Student: The target is a bacterial DUF4406 domain-containing protein: MKVYIAGKITGNPDYKRQFLDAERYLKSQGHITMNPAVLPAGFEHHEYMTICFAMINVCDAVYFLHNWTVSIGARMEFDHAKSIEKILIFQVVERLESPLPSHMYDNPVFLEVGMNAES

The starting design is a 90-residue minibinder: MRKRFRFEIEPVREGDEIYYYLSVEAEDDDTDEAELYEAAVALAAILRRILRANGFRLAKPGTLIYDPDDVSEKDDNGRVRRLRLRLLVQ

In silico complex, binder last:
Amino acid sequence: MKVYIAGKITGNPDYKRQFLDAERYLKSQGHITMNPAVLPAGFEHHEYMTICFAMINVCDAVYFLHNWTVSIGARMEFDHAKSIEKILIFQVVERLESPLPSHMYDNPVFLEVGMNAES
Amino acid sequence: MRKRFRFEIEPVREGDEIYYYLSVEAEDDDTDEAELYEAAVALAAILRRILRANGFRLAKPGTLIYDPDDVSEKDDNGRVRRLRLRLLVQ
């Protein structure tokens, strides 16, 4: 498939590595990748959104890095991709910063499925 | 107010492929669709922790897939109430 990579760029000093790792993974799975992290700096946010929406439009799927939920741009890309019925692929990480309480070890009996406790 | 979700987990073997169907259903009338996807990702993370704790070798990264051709359930207003996603574990 042709796969667009979505995730947090603004305020993320590690974004180039994260997008490159995702690109390598997706290529290893036989996909063609569209990586917006290679776009030049110096454009306004709405100009990046115009470019990135066009990239999404020509892809079959969008791959969301785990940090996409805290990115305004990636959430806009999610809404767009969903509205035009693209395949949505989500990176899943088992991190302390997930909605699970951080003191919950890998003890499956006590893991909570109610996901609104931090709100 | 806390949001409540019903989850279903179905292990699938298709030839050499092993994966899980994860179904997420909203229990509250005011749950939006983005909250369903967030709940599904959280469930996938929990399931991967359980599998790893029980000796399963899991691929990195974990991968959760929504195919728009898959069946989703909508209410009378066209709001998505239930999703089914595929969790790849290897």
């Amino acid at each position: 498939m042709k796969v667009y990579i979505a995730g947090k760029i603004t305020g993320n000093p590690d974004y180039k590595r994260q997008f490159l790792d995702a690109e390598r993974y997706l290529k290893s799975q036989g996909h063609i990748t569209m990586n917006p992290a290679v776009l030049p700096a110096g454009f306004e946010h709405h100009e990046y959104m115009t470019i990135c929406f066009a990239m999404i439009n020509v892809c079959d799927a969008v791959y969301f890095l785990h940090n996409w939920t805290v990115s305004i741009g990636a959430r806009m890309e999610f809404d767009h991709a969903k509205s035009i019925e693209k395949i949505l692929i989500f990176q899943v990480v088992e991190r302390l910063e997930s909605p699970l309480p951080s003191h919950m070890y890998d003890n499956p009996v006590f893991l909570e499925v109610g996901m609104n406790a931090e709100s | 107010m806390r949001k409540r979700f019903r989850f279903e987990i179905e292990p699938v073997r298709e030839g050499d492929e092993i994966y899980y169907y994860l179904s997420v259903e909203a229990e509250d009338d005011d749950t939006d669709e983005a909250e369903l996807y967030e709940a599904a990702v959280a469930l996938a993370a929990i399931l991967r922790r359980i599998l790893r704790a029980n000796g399963f070798r899991l691929a990195k990264p974990g991968t959760l897939i929504y195919d728009p051709d898959d069946v989703s359930e909508k209410d009378d207003n066209g709001r998505v109430r239930r999703l089914r996603l595929r969790l790849l574990v290897q």

Where do they meet?

Tutor: The binder's third strand pairs with the target's backbone at Leu88, Phe90 and Val92. Its helix covers that hydrophobic patch and target Phe78, with salt bridges to target Lys82 and Glu94. All structures and outcomes here are computed, not measured.

Student: Is F7W/A44D favourable or unfavourable for binding?

Tutor: Strongly unfavourable in the prediction, with no reliable pose. First-strand Phe7 has no steady target contact, while helix residue Ala44 rests on target Val92. Burying a charge there could be costly, but the bulky tryptophan may also contribute.

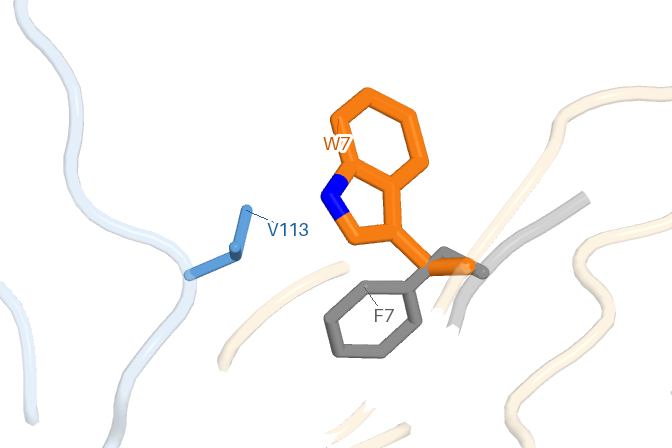
F7W near target Val113, with the old side chain gray, the new one orange and target residues blue. Throughout, dashed lines are the polar contacts of just the one model drawn; the text goes by what most predictions agree on, which may be fewer bonds.

Student: Does I9P/E33D give the target a stronger partner?

Tutor: Yes, a stronger predicted partner, and it becomes the running best. In the first strand, Pro9 meets target Tyr105, whereas isoleucine had no steady contact. The shorter Asp33 keeps the helix's salt bridge to target Lys82. The pose shifts, and binder Met1 and Lys3 gain backbone hydrogen bonds to target Met115 and Val113. Either edit could be responsible.

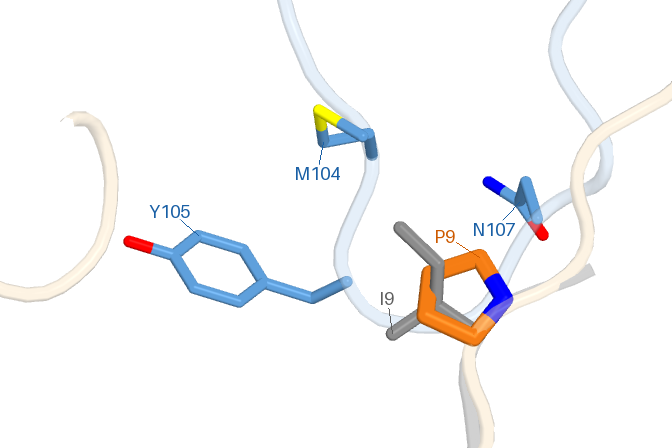
I9P beside target Met104, Tyr105 and Asn107.

Student: Does Y37K cost us anything in binding?

Tutor: Yes, a large predicted loss, leaving no dependable pose. The helix's Tyr37 lies against target Phe78, Lys82, Leu88 and Phe90. Lysine probably cannot replace a broad ring in this mostly nonpolar pocket, and it brings like charges together.

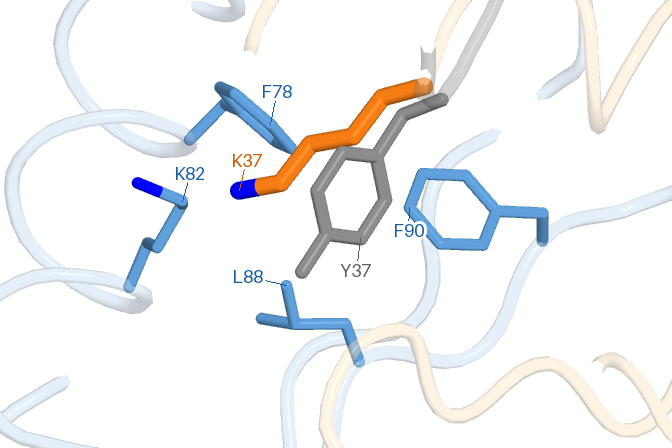
Y37K among target Phe78, Lys82, Leu88 and Phe90.

Student: Would R2P make the binder worse or better?

Tutor: Neither, by prediction, so it is not kept. The first strand loses Arg2's salt bridge to target Glu112 and, as the pose shifts, the backbone bonds from Met1 and Lys3. These contacts seem dispensable.

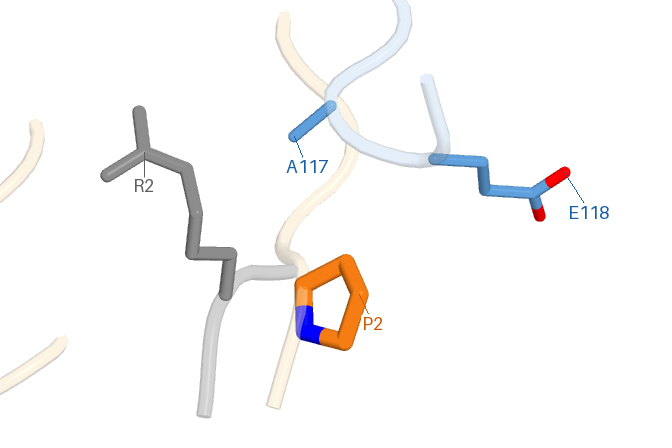
R2P near target Ala117 and Glu118.

Student: Give a verdict on A34L/L64E: tighter, looser or the same?

Tutor: Much looser as modelled, with no trustworthy pose. Helix residue Ala34 touches target Phe78, and third-strand Leu64 pairs with target Phe90's backbone. Leucine might crowd the first spot, or glutamate might put charge beside the second's hydrophobic ring.

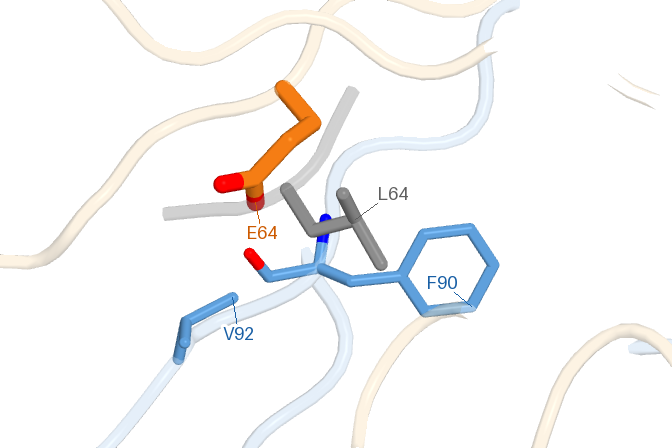
L64E beside target Phe90 and Val92.

Student: Assume A34G/E38Q/G62K is introduced. Is binding predicted to drop?

Tutor: Yes, sharply. In the helix, Gly34 only grazes target Phe78, and Gln38 stays against target Thr69 but forfeits glutamate's salt bridge to target Arg75. Third-strand Lys62 keeps the backbone bond to target Val92, though binder Thr63 loses its hydrogen bond to target Tyr25. Several losses may add up.

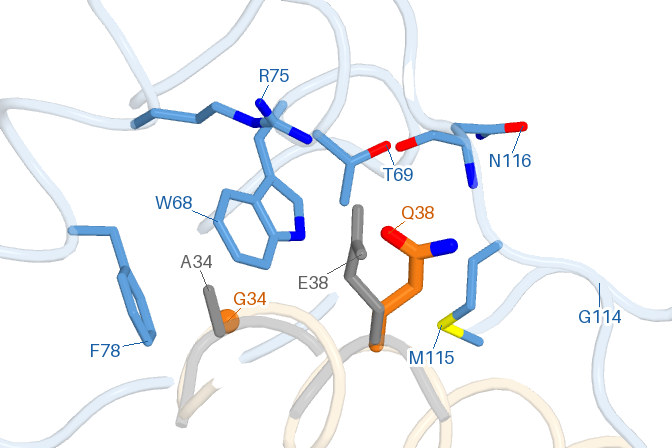
E38Q and A34G near target Trp68, Thr69, Arg75 and Phe78.

Student: Is Y20F/A34S/P68V favourable?

Tutor: It is computed to be very unfavourable, and the pose becomes uncertain. Second-strand Tyr20 only brushes target Tyr105, while loop residue Pro68 sits against target Glu85, Lys86 and Ile87. Serine's polarity beside target Phe78 or the loss of proline's rigidity could explain it.

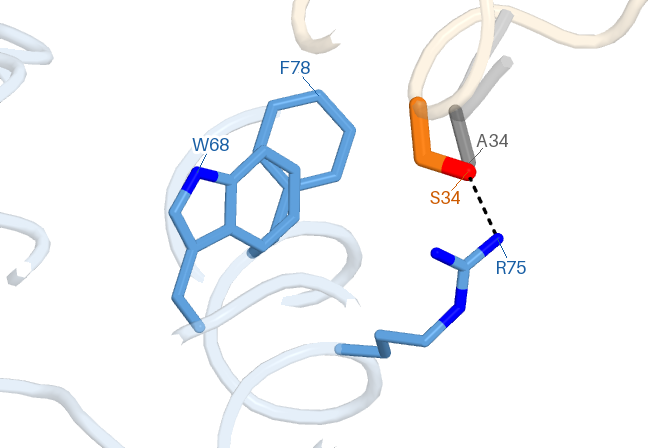
A34S near target Trp68, Arg75 and Phe78.

Student: Does P11R/R49Y make a stronger partner than the running best?

Tutor: No, an equivalent one in the prediction, and it is set aside. First-strand position 11 has no steady target contact either way. The helix's Arg49 hydrogen-bonds to the target backbone at Arg95, Leu96 and Ser98, whereas tyrosine just leans on Leu96. The contacts don't explain why this costs so little.

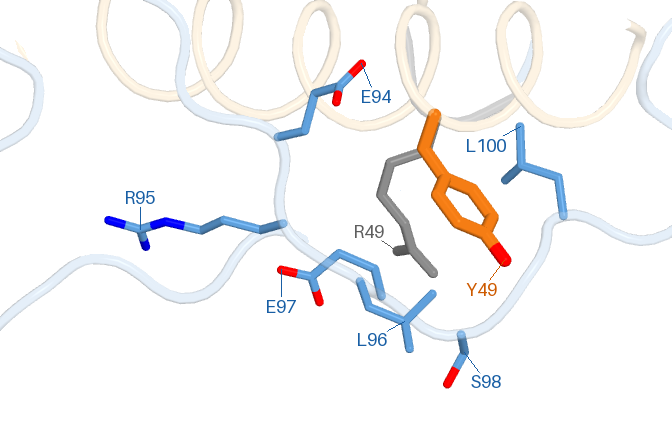
R49Y beside the target loop from Glu94 to Leu100.

Student: Is there a binding cost to A34P/Y37F/Y66F?

Tutor: No, predicted binding improves, and this is the new running best. Pro34 still touches target Phe78, Phe37 occupies the same pocket, and third-strand Phe66 keeps both its backbone bond and its side-chain contact with target Leu88. Dropping hydroxyls may suit this oily surface, and proline may steady the helix's start, but their shares are unknown.

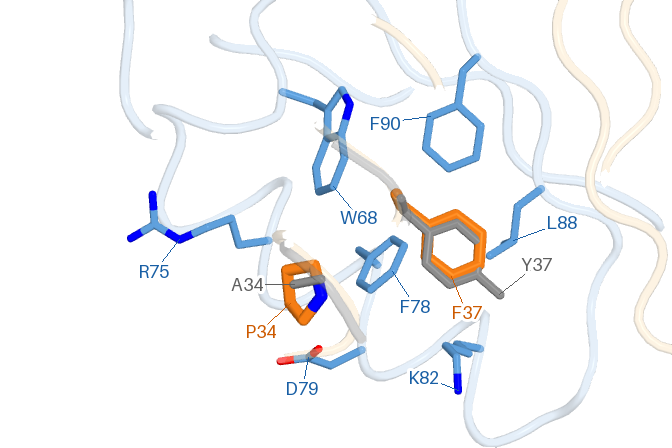
Y37F and A34P near target Phe78, Lys82, Leu88 and Phe90.

Student: Would F5Y make binding worse or better?

Tutor: Neither, as modelled, so Phe5 stays. It bonds to target Leu111's backbone and nestles against target Val113 and Met115, while tyrosine only skims target Val109 and Phe110. The first strand's exact contacts appear to matter little.

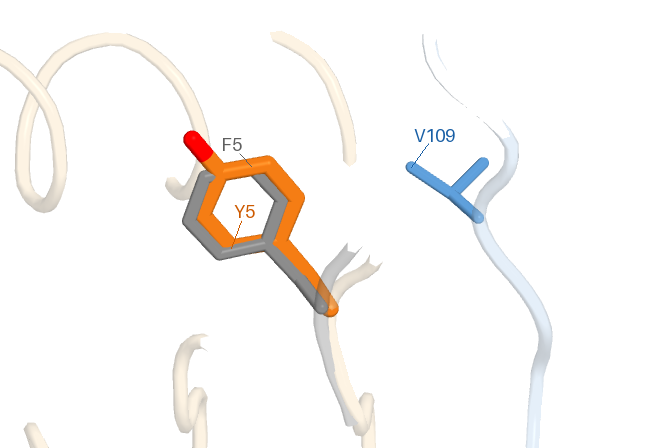
F5Y near target Val109.

Student: And L43W/P61Y/T63M: tighter, looser or the same?

Tutor: Looser, the prediction says. Helix position 43 trades target Leu111 and Val113 for Met104 and Val109, and loop position 61 trades target Tyr25 for Gln91 and Val93. Third-strand Met63 lies against target Tyr25, Tyr63 and Ile89 but lacks threonine's hydrogen bond to Tyr25. The added bulk or that missing bond may be the cause.

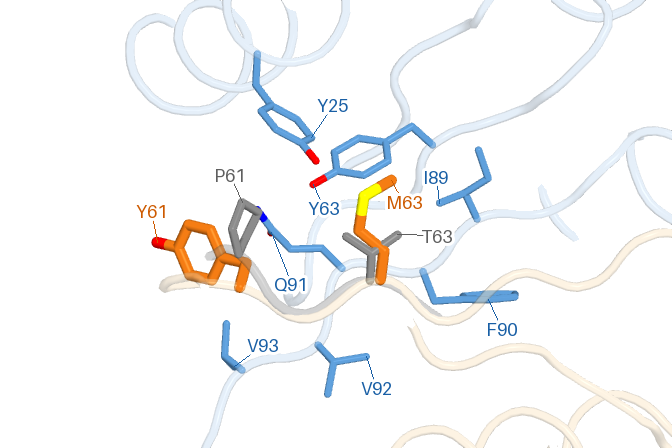
T63M and P61Y near target Tyr25, Tyr63, Ile89, Gln91 and Val93.

Student: With F37Q, is binding predicted to drop?

Tutor: Yes, steeply, and no convincing pose remains. Like lysine, glutamine removes the ring from the pocket around target Phe78, Leu88 and Phe90. Since glutamine is uncharged, lost hydrophobic packing is the likelier shared cause.

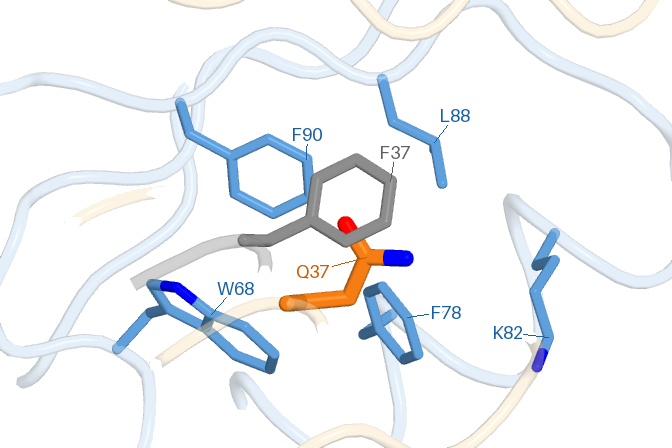
F37Q among target Trp68, Phe78, Lys82, Leu88 and Phe90.

Student: Is K3L favourable or unfavourable?

Tutor: Neither; it looks neutral in the prediction, so Lys3 stays. The pose shifts, and this first-strand residue's backbone pairing moves from target Val113 to Pro108 and Phe110. That target segment seems to accept alternative pairings.

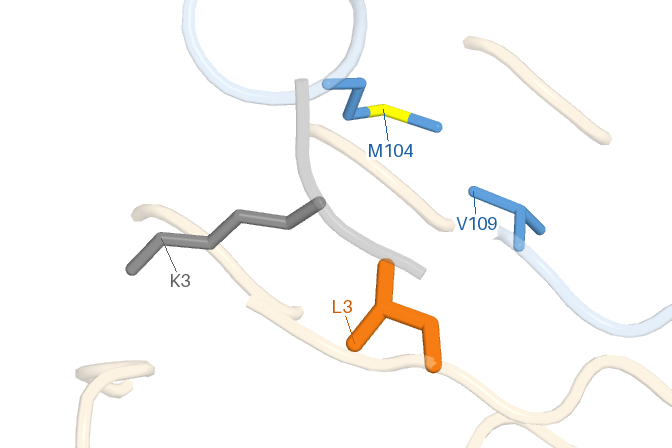
K3L near target Met104 and Val109.

Student: Does A44V give a stronger partner?

Tutor: No, the modelled partner is equivalent and is not adopted. Valine rests on target Val92 as alanine does, while the pose shifts and the first strand changes partners. There appears to be room for a slightly larger nonpolar group.

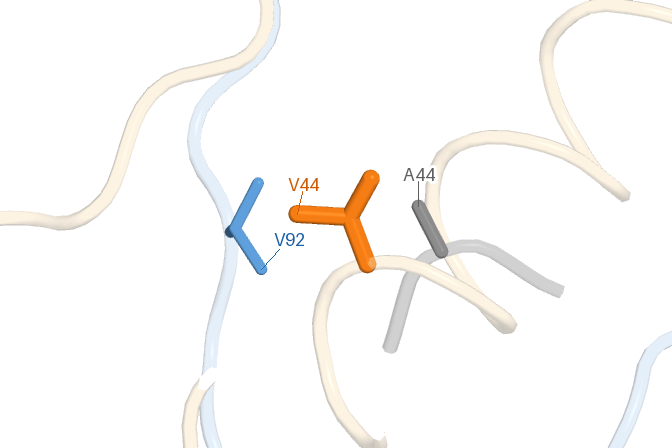
A44V beside target Val92.

Student: Does E35Y cost any binding?

Tutor: No, predicted binding holds, and the running best stands. Helix residue Glu35 touches target Met115, whereas Tyr35 meets target His103 and makes a backbone hydrogen bond with it in a shifted pose. One peripheral contact seems to replace another.

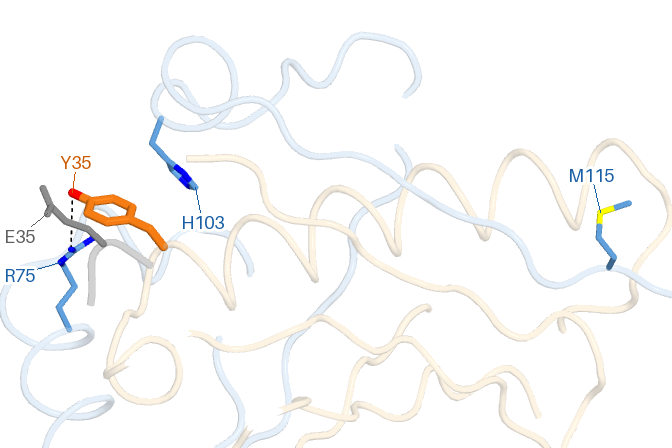
E35Y near target Arg75, His103 and Met115.

Student: Would F37W/A45F/L64M be worse or better?

Tutor: Worse, by prediction. Trp37 keeps the pocket contacts, and Met64 keeps its backbone bond to target Phe90 while also touching that residue. On the helix, Phe45 reaches target Val93, Glu94 and Leu96, where alanine made only glancing contact. The pose shifts and binder Lys3 loses its bond to target Val113. Crowding is plausible, but no single edit can be blamed.

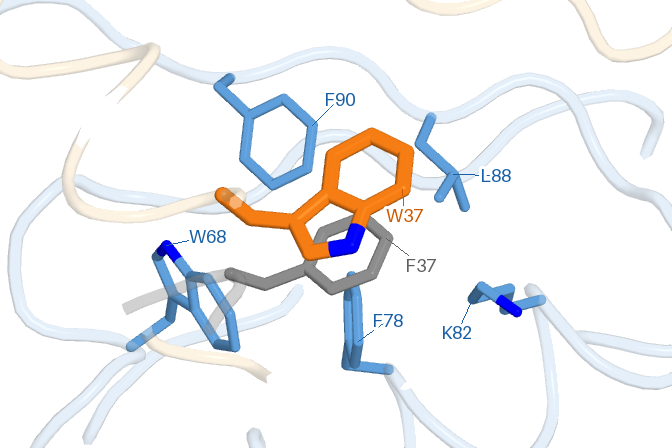
F37W among target Trp68, Phe78, Lys82, Leu88 and Phe90.

Student: What is the verdict on P61N?

Tutor: Tighter as modelled, so it becomes the running best. This loop residue moves from target Tyr25 to Gln91, while binder Glu27 and Arg52 gain contacts with target Phe110 and Glu94. Tyr61 also reached Gln91 in a weaker mutant, so that contact is no guarantee. A small, more flexible residue may let the adjoining strand settle.

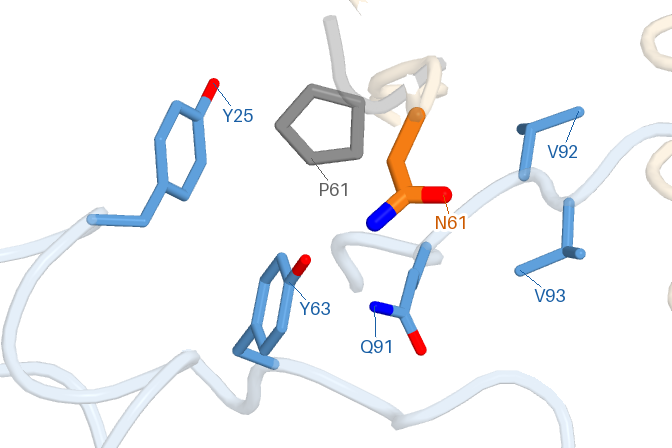
P61N near target Tyr25, Gln91, Val92 and Val93.

Student: Assume T63V/Q90N is introduced. Is binding predicted to drop?

Tutor: Yes, it falls. Binder Thr63 and loop residue Gln90 both hydrogen-bond to target Tyr25. Valine still touches the tyrosine but has no hydroxyl, and the shorter asparagine makes no steady contact. Binder Asn61 also leaves target Gln91. The lost hydrogen bonds probably matter, though neither is isolated.

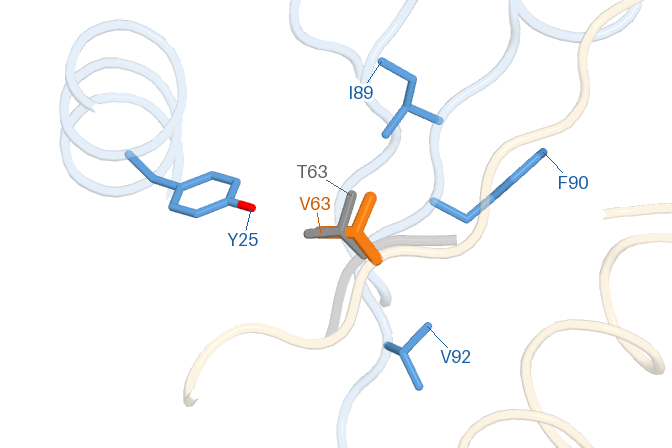
T63V near target Tyr25, Ile89, Phe90 and Val92.

Student: Which design is best overall?

Tutor: The one carrying I9P/E33D/A34P/Y37F/P61N/Y66F, predicted to bind far better than the start, with a confident interface: MRKRFRFEPEPVREGDEIYYYLSVEAEDDDTDDPELFEAAVALAAILRRILRANGFRLAKNGTLIFDPDDVSEKDDNGRVRRLRLRLLVQ

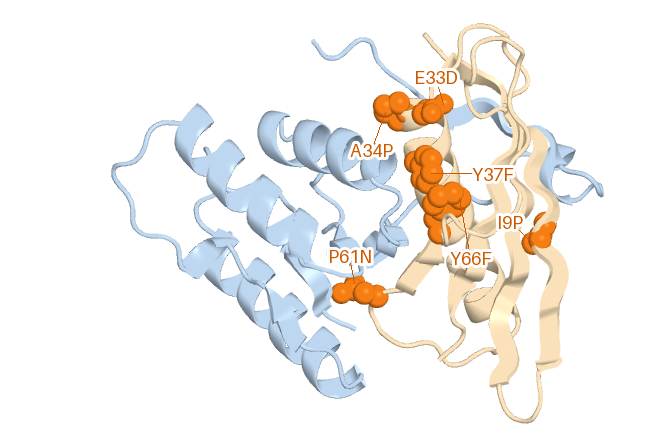
The final complex, with the target pale blue, the binder pale orange and side chains that differ from the start as orange spheres.

Student: So what does this target want from a binder?

Tutor: The predictions favor an aromatic ring at binder position 37, against target Phe78, Leu88 and Phe90, with phenylalanine in the best design. Lysine or glutamine there is the clearest thing to avoid. They also favor backbone pairing from binder positions 62, 64 and 66 to target Val92, Phe90 and Leu88, led into by asparagine rather than proline at 61.

Less certainly, because the edits come in groups, they favor proline or alanine at 34, a small nonpolar residue at 44, acids at 33 and 38, and hydrogen-bonding side chains at 63 and 90 for target Tyr25. Acids at 44 or 64 and several bulky additions at once look risky. Positions 2, 3, 5, 35 and 49 tolerate the changes tried, so the predictions put the hydrophobic pocket and the third-strand pairing first.